Antibody Fv design against an MJ1316 domain protein

The binder covers a surface of helix, strand and loop, where charged side chains lie among small hydrophobic patches. The target is the MJ1316 RNA cyclic group end recognition domain-containing protein from Methanomicrobiales, or possibly one domain of it. All structures and binding effects here are computed, not measured.

Target sequence: MRTSQALLLRYRHDPSFEFSRVLVTYVDRGAPGDLSSVGGGEIVRLGPGFFDVLREERAVTVPYHRIRRISYDGVVVWEKE

Starting binder: VH: QVQLVQSGGGLVKPGGSLRLSCAASGFTFSRYYMSWIRQAPGKGLEWVSDINYDGSKTEYADFVKGRLTISRDNVKNSMYLHMNSLRVEDTAVYYCARRDPSFDVWGQGTLVTVSA VL: EIVMTQSPGTLSLSPGETATLSCRASQMDEDYMLAWYQQRRGQAPRLLIYGTSGRFTDTPDRFRGSGSGTDFILTISRLEPEDFAVYYCQYETRTPTTFGQGTKLEIK

Co-folded model of the target and the binder:
Amino acid sequence: MRTSQALLLRYRHDPSFEFSRVLVTYVDRGAPGDLSSVGGGEIVRLGPGFFDVLREERAVTVPYHRIRRISYDGVVVWEKE
Amino acid sequence: QVQLVQSGGGLVKPGGSLRLSCAASGFTFSRYYMSWIRQAPGKGLEWVSDINYDGSKTEYADFVKGRLTISRDNVKNSMYLHMNSLRVEDTAVYYCARRDPSFDVWGQGTLVTVSA
Amino acid sequence: EIVMTQSPGTLSLSPGETATLSCRASQMDEDYMLAWYQQRRGQAPRLLIYGTSGRFTDTPDRFRGSGSGTDFILTISRLEPEDFAVYYCQYETRTPTTFGQGTKLEIK
């Protein structure tokens, strides 16, 4: 299981965290700088190999391998090299 | 308090129909995928069906063969399993569960008995 | 379809002992998620372990999940009377989910 996936699952299910304080930055071709960010409150599913986000009233599927950065409470906790 | 409360089971004859209900409370129901899982007497857990957060996508185990239909009503915070053409082998306790992504909240189970 | 095989089918132990329960997937899926559930007699299942090793809410720390790929273990240290139950693993992939057939942990 990918480290980014495992970390998101921990933030989702560990009661010491609030998932709404998570920010995920991922590769999104066509967006400014080819990156987009989504808050935990906009993530509607953490699936096997992917997560679904609400964008403009539609769910969009993003593979975990596109994640570049994860922040919690504004502090970067994971970043892809 | 997060809770799933089930109703609607019972005894039916082969070929009969039932509707199972699952009422959710304590969480934003419309933001979660939901599932049905069943357990025949003395047997293990068997996944039946999934429905996505708005009901636009559904999935079924192969044994369903179009006889069972999952649906949800996000206004009433409820999920349903419409059961038709029931067979003796459909006898089981049926659980509703919230999927996130594992089955993290379970209903109490509803017994369906299909007997001649 | 991925078939999940749990072993042993039944494990007879006494309180205070350590239980080791195994779960094997018939084939690898790189995007797997592995969960463990406990079902006490007469009750609904409850989630114990998510993501192979994460303890879900209210899961005691004597429950430890491990493994990778196709081979997974649930270890229960210092068994308490309430731990004698049936345990199911679930190997979730992009295809429909499957459960193992269960391991019954019974008091000796």
């Amino acid at each position: 299981m990918r480290t980014s996936q495992a970390l998101l699952l921990r933030y989702r299910h560990d009661p010491s965290f609030e998932f709404s304080r998570v920010l995920v930055t991922y590769v999104d071709r066509g967006a400014p700088g080819d990156l987009s960010s989504v808050g935990g409150g906009e993530i509607v599913r953490l699936g096997p190999g992917f997560f679904d986000v609400l964008r403009e009233e539609r769910a969009v599927t993003v593979p975990y391998h596109r994640i570049r950065r994860i922040s919690y409470d504004g502090v970067v906790v994971w970043e892809k090299e | 308090q997060v809770q799933l409360v089930q109703s609607g089971g019972g005894l039916v004859k082969p070929g009969g129909s039932l509707r199972l209900s699952c009422a959710a409370s304590g969480f934003t129901f419309s933001r979660y995928y939901m599932s049905w899982i069943r357990q025949a007497p003395g047997k293990g857990l068997e996944w039946v069906s999934d429905i996505n957060y708005d009901g636009s996508k559904t999935e079924y185990a192969d044994f369903v063969k179009g006889r069972l239909t999952i649906s949800r009503d996000n206004v009433k915070n409820s999920m349903y399993l419409h059961m038709n053409s029931l067979r003796v082998e459909d006898t089981a306790v049926y659980y509703c569960a919230r999927r996130d992504p594992s089955f993290d909240v379970w209903g109490q189970g509803t017994l369906v008995t299909v007997s001649a | 379809e991925i078939v999940m095989t749990q072993s042993p089918g039944t494990l007879s132990l006494s309180p205070g002992e350590t239980a080791t329960l195994s779960c094997r997937a018939s084939q690898m899926d790189e995007d797997y998620m592995l969960a463990w559930y406990q079902q006490r007699r007469g009750q609904a299942p409850r989630l114990l372990i998510y993501g192979t090793s994460g303890r879900f809410t209210d899961t005691p720390d004597r429950f430890r999940g491990s493994g990778s790929g196709t081979d997974f273990i649930l270890t229960i240290s210092r068994l308490e009377p309430e731990d004698f139950a049936v345990y199911y693993c679930q190997y979730e992939t992009r295809t429909p989910t499957t459960f193992g057939q269960g391991t019954k942990l019974e008091i000796k």

Numbering is sequential along each chain. Binder residues are marked VH or VL. At the start, CDR-H3 meets target R12 and H13 on a helix and R45 and L46 on a strand. CDR-H1 and CDR-H2 reach target D52, L54 and A59, while VL covers the loop at target P48 and G49.

1. Introducing VH P101L and VL D31L is predicted to impair binding severely. The CDR-H3 proline rests against target L9 and L46, and the CDR-L1 aspartate against target G49. The mutant cannot be placed reliably, so its contacts are unknown. Leucine may crowd the proline's site, but neither substitution is tested alone.

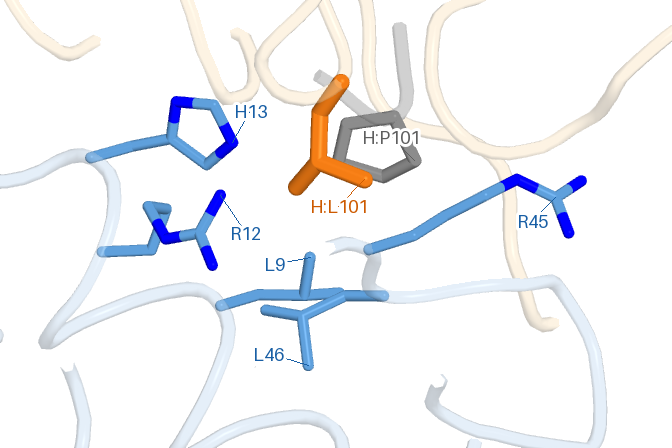
VH P101L near target L9, H13 and L46, with the old side chain gray, the new one orange and target residues blue. In every panel, a dashed line is a polar contact in that particular model; the text goes by what most predictions agree on, which may be fewer bonds.

2. The VH R99L, P101S mutant seems, by prediction, to bind more strongly than the starting design. In CDR-H3, leucine lies against target R45, where arginine puts like charges close together. Serine keeps the contact with target L46 and hydrogen-bonds to H13, although VH D100 loses its backbone bond to that histidine. Reduced repulsion and the new bond could both help. Both substitutions are carried forward.

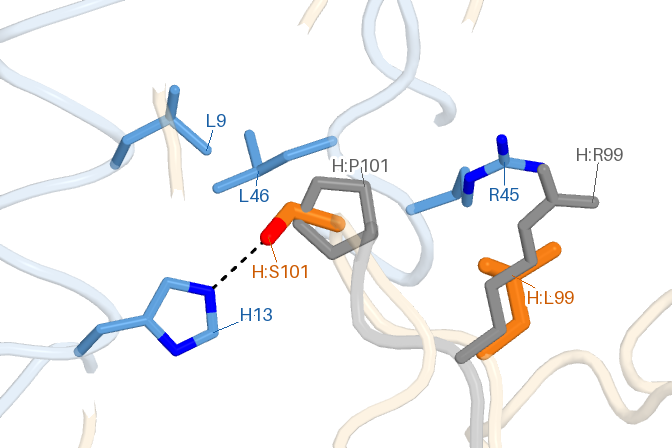
VH R99L and P101S with target L9, H13, R45 and L46.

3. The binder receives VH L99K and VL Y32A, with no net effect on predicted binding. Lysine returns a positive charge beside target R45. In CDR-L1, tyrosine only grazes target M1 and Q5, and alanine only grazes P48. This tolerance of lysine suggests that charge relief alone does not explain mutant 2. Neither substitution is kept.

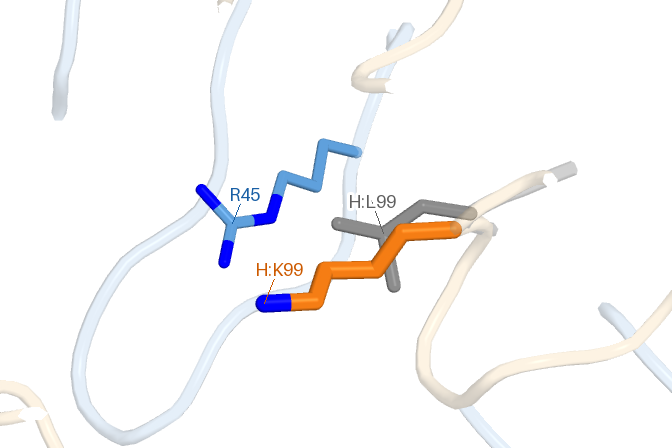
VH L99K beside target R45.

4. With VL Y32N and Y50I, the modelled hold on the target is looser. Position 32 stays peripheral. The framework tyrosine at VL 50 spans target L9 and H13, whereas isoleucine reaches only H13. VL R94 also leaves target F50, though VL D31 gains a salt bridge to target R2. Poorer coverage of the helix is a plausible cause, and the pair is dropped.

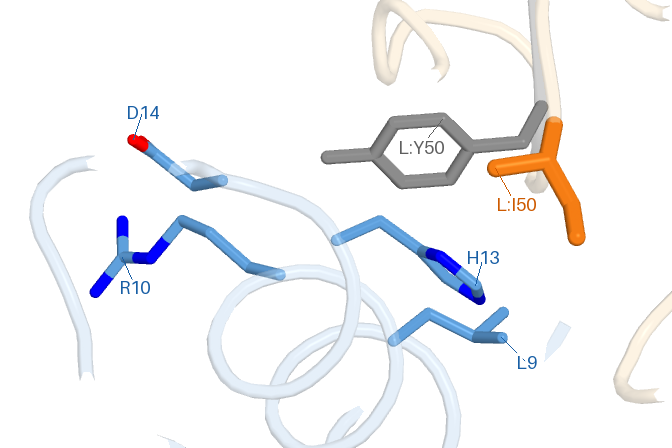
VL Y50I with target L9, R10, H13 and D14.

5. Introducing VH Y53K and S101A sharply weakens predicted binding. The CDR-H2 tyrosine sits against target L54 and A59 and hydrogen-bonds to the A59 backbone, while the serine bonds to target H13. No dependable model of the complex emerges. Lysine would bring charge to a hydrophobic patch and alanine lacks the hydroxyl, so either could be responsible. Both are discarded.

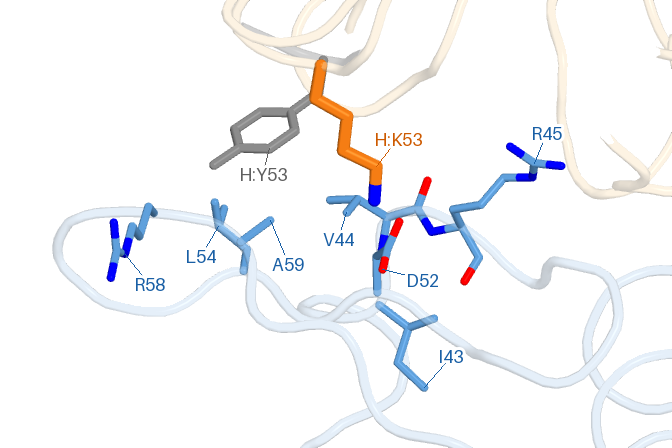
VH Y53K, laid onto the earlier design's pose, near target V44, L54, R58 and A59.

6. The VH Y53L, VL D31S mutant is expected to bind about as strongly as the best design so far. Leucine trades the tyrosine's contacts with target L54 and A59 for one with V44. Serine stays at target G49, now through a hydrogen bond between backbones. An aromatic ring at VH 53 appears dispensable, but the pair is not adopted.

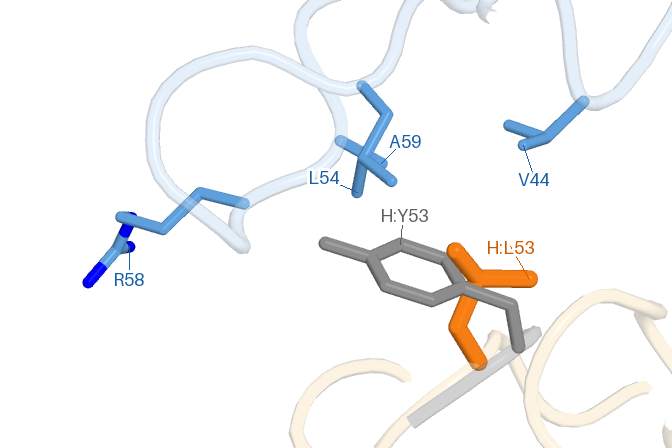
VH Y53L with target V44, L54, R58 and A59.

7. CDR-H1 receives VH R31G and Y33N, and a large predicted loss of binding follows. The arginine bonds to the backbone of target G41 and touches L54. The tyrosine covers target V44 and R45 and hydrogen-bonds to D52. The mutant's position on the target is too uncertain to read contacts from, but shortening both side chains probably removes much of this loop's grip. The original residues stay.

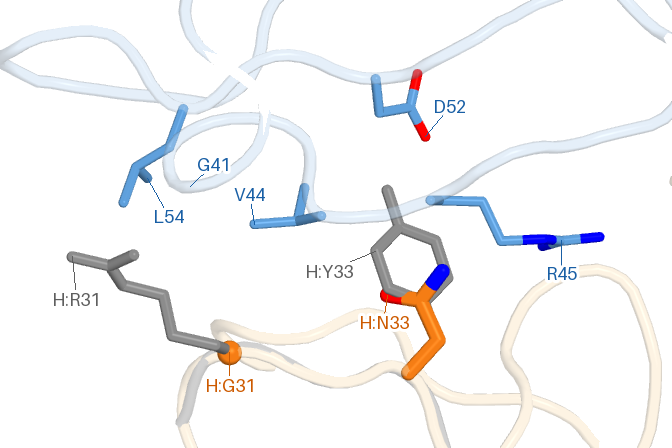
VH R31G and Y33N, laid onto the earlier design's pose, near target G41, V44, R45, D52 and L54.

8. With VH Y53W and VL M33E, the computed hold is far looser. Tryptophan still covers target L54 and A59 and adds V44, but loses the backbone hydrogen bond. In CDR-L1, methionine lies over target G47 and P48, whereas glutamate turns to Q5 and bonds to T3. Replacing that nonpolar contact with a charge may be costly, although the bulkier ring could share the blame. Neither is retained.

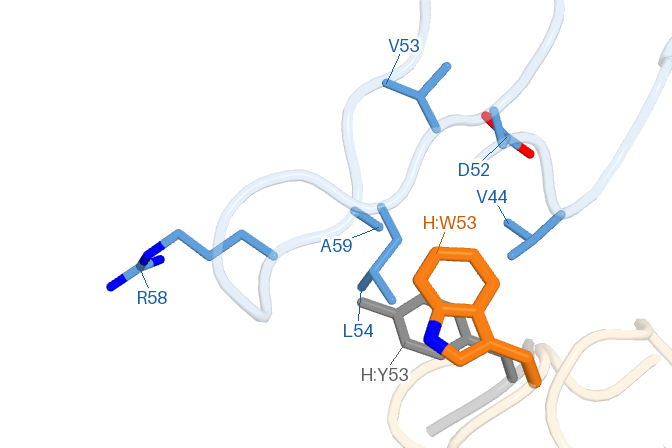
VH Y53W near target V44, L54, R58 and A59.

9. Introducing VL Y32F and R94W impairs modelled binding. Phenylalanine, like tyrosine, only brushes the target. In CDR-L3, tryptophan contacts target F50 just as arginine does, and VL E30 gains a salt bridge to target R2. These contacts do not explain the decline. The pair is set aside.

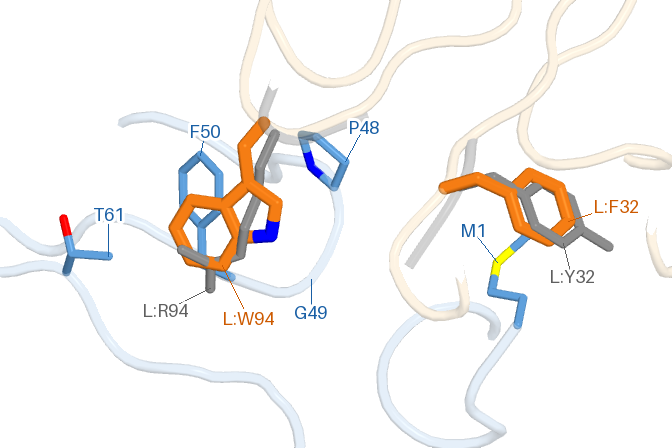
VL Y32F and R94W with target M1, P48, G49 and F50.

10. The VH N52D, Y53V mutant is predicted to bind more strongly than the best design so far. Neither residue at VH 52 makes a lasting target contact. Valine gives up the tyrosine's contacts with target L54 and A59 and settles against V44. VH Y33 gains packing against target D52 and A59, and VL R94 bonds to the backbone of target G49. The smaller residue may let its neighbors seat better, though the aspartate could act indirectly. Both are carried forward.

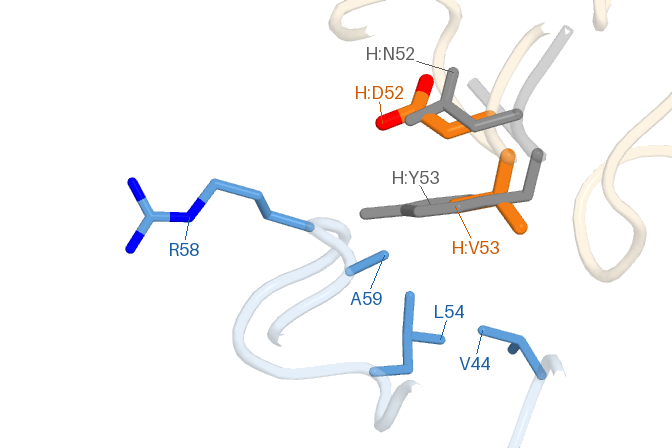
VH N52D and Y53V with target V44, L54, R58 and A59.

11. The binder receives VH Y33H and VL P96S, and predicted binding is enhanced. Histidine keeps the tyrosine's contact with target R45 and its hydrogen bond to D52, but leaves A59, which VH V53 now reaches. VH R31 gains a salt bridge to target E42, and VH D54 gains packing against target R58. The compact ring may allow a closer fit. VL 96, in CDR-L3, has no persistent contact before or after, but could affect loop shape. Both are carried forward.

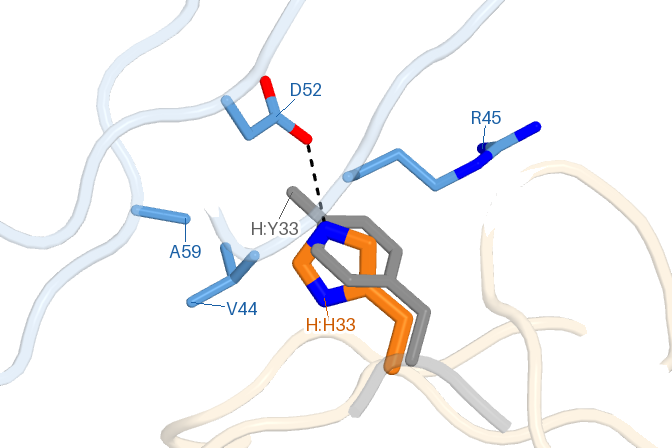
VH Y33H with target V44, R45, D52 and A59.

12. With VH D54N and VL T95Y, the modelled hold is neither tighter nor looser. The CDR-H2 aspartate forms a salt bridge with target R58, whereas asparagine moves to target E57 and bonds to its backbone. One polar contact may replace the other. VL 95, in CDR-L3, makes no stable contact in either form. Neither is kept.

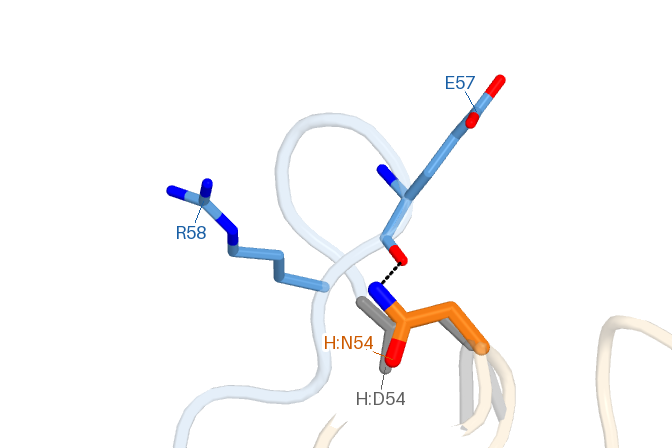
VH D54N with target E57 and R58.

13. Introducing VH D54S and L99V has no clear effect on predicted binding. Serine loses the bridge to target R58 and only skims E57, and the bridge from VH R31 to target E42 also disappears. Valine meets target R45 as leucine does. Both bridges therefore seem expendable, perhaps because they are exposed to water. The design stays as it is.

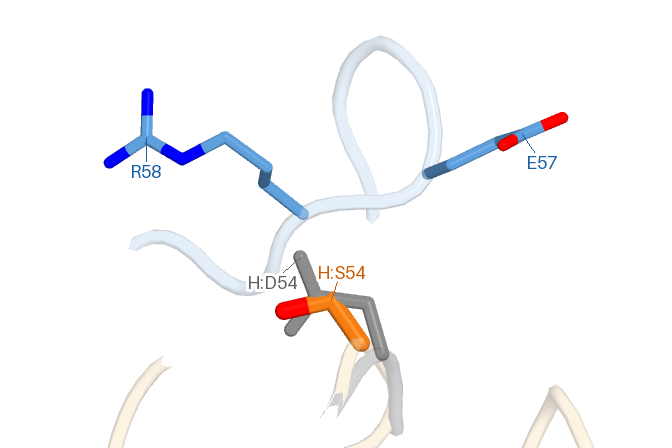
VH D54S with target E57 and R58.

14. The VL Y32F, F56Y mutant is computed to bind about as well as the best design so far. Position 32 goes from glancing contacts with target Q5 and P48 to a backbone hydrogen bond with Q5. In CDR-L2, either ring only grazes target H13. Tolerance of Y32F here points tentatively to R94W as the liability in mutant 9. Neither substitution is adopted.

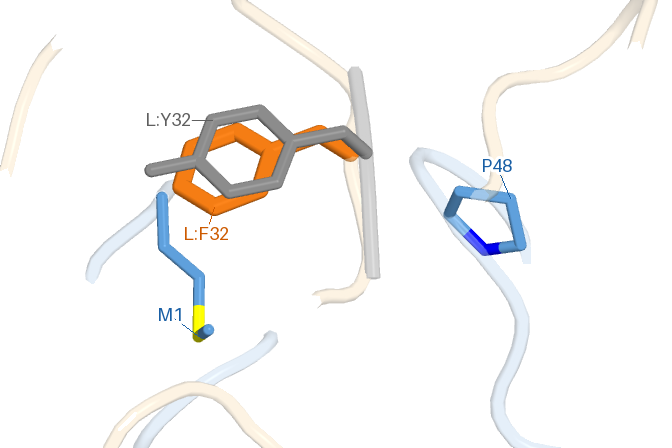
VL Y32F with target M1 and P48.

15. CDR-L1 receives VL D31I and Y32E, and the predicted result is weaker binding. The aspartate's contact with target G49 and the tyrosine's faint ones with Q5 and P48 are lost, and neither replacement engages the target consistently. This edge of the loop may pull away. Both are dropped.

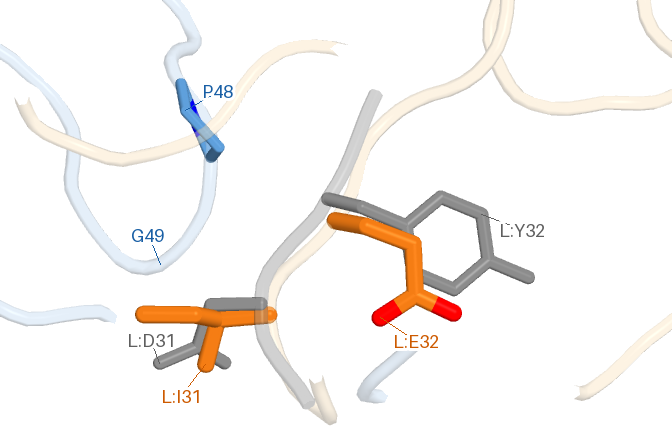
VL D31I and Y32E with target P48 and G49.

16. With VH D100L and VL D31T, the expected hold is essentially unchanged. In CDR-H3, leucine replaces the salt bridge to target R12 with packing, keeps the backbone bond to R45 and adds one to L46. VH Y32 gains a bond to target R12 and VH S101 a backbone bond to target R45, while VH D54 loses packing against target R58. Threonine still touches target G49. The gains may offset the losses, and the pair is not kept.

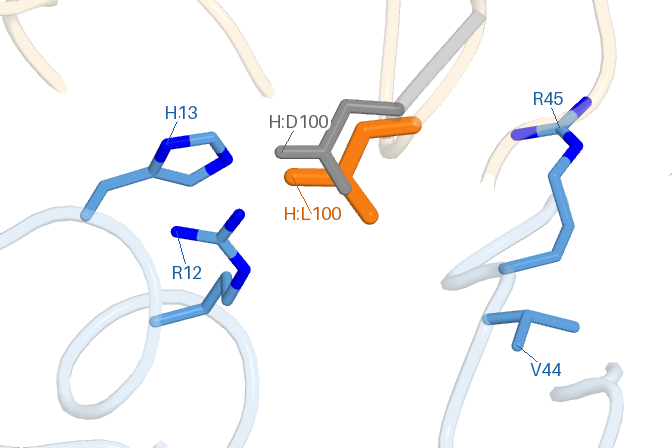
VH D100L with target R12, H13, V44 and R45.

The best design overall is mutant 11, carrying VH Y33H, N52D, Y53V, R99L and P101S, and VL P96S. It is predicted to bind far better than the starting design, with a confidently modelled interface.

Final binder: VH: QVQLVQSGGGLVKPGGSLRLSCAASGFTFSRYHMSWIRQAPGKGLEWVSDIDVDGSKTEYADFVKGRLTISRDNVKNSMYLHMNSLRVEDTAVYYCARLDSSFDVWGQGTLVTVSA VL: EIVMTQSPGTLSLSPGETATLSCRASQMDEDYMLAWYQQRRGQAPRLLIYGTSGRFTDTPDRFRGSGSGTDFILTISRLEPEDFAVYYCQYETRTSTTFGQGTKLEIK

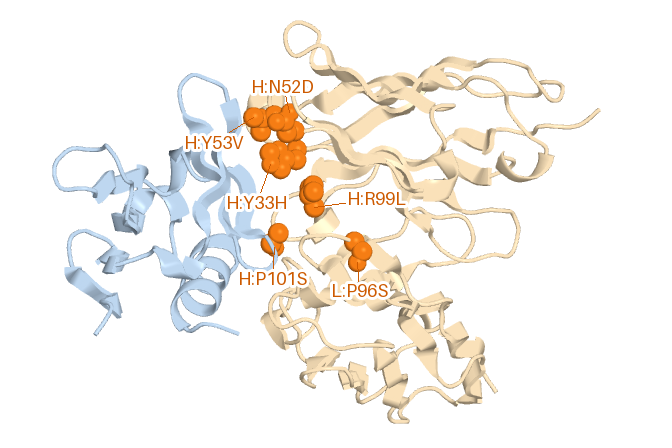
The final complex, with the target pale blue, the binder pale orange and side chains that differ from the start as orange spheres.

Every substitution was tested in a pair, so the preferences of single positions are inferences. On the target's strands, the predictions favor a compact hydrogen-bonding ring at VH 33 for target R45 and D52, and a modest aliphatic residue at VH 53 for target V44 and A59. VH 99 suits leucine or valine against target R45, though lysine is tolerated. VH R31 supplies the reach to target G41 and L54. On the helix, they favor a small hydroxyl side chain at VH 101 for target H13, and tyrosine at VL 50 across target L9 and H13.

Around target P48, G49 and F50, the favored design keeps VL M33, E92 (which also pairs with target R45) and R94, with a small polar residue at VL 31. The salt bridges to target R12, E42 and R58 appear optional. The predictions argue against shortening VH 31 and 33 together, and for caution with leucine or alanine at VH 101, lysine or tryptophan at VH 53, larger hydrophobic residues at VL 31, glutamate at VL 32 or 33, and tryptophan at VL 94.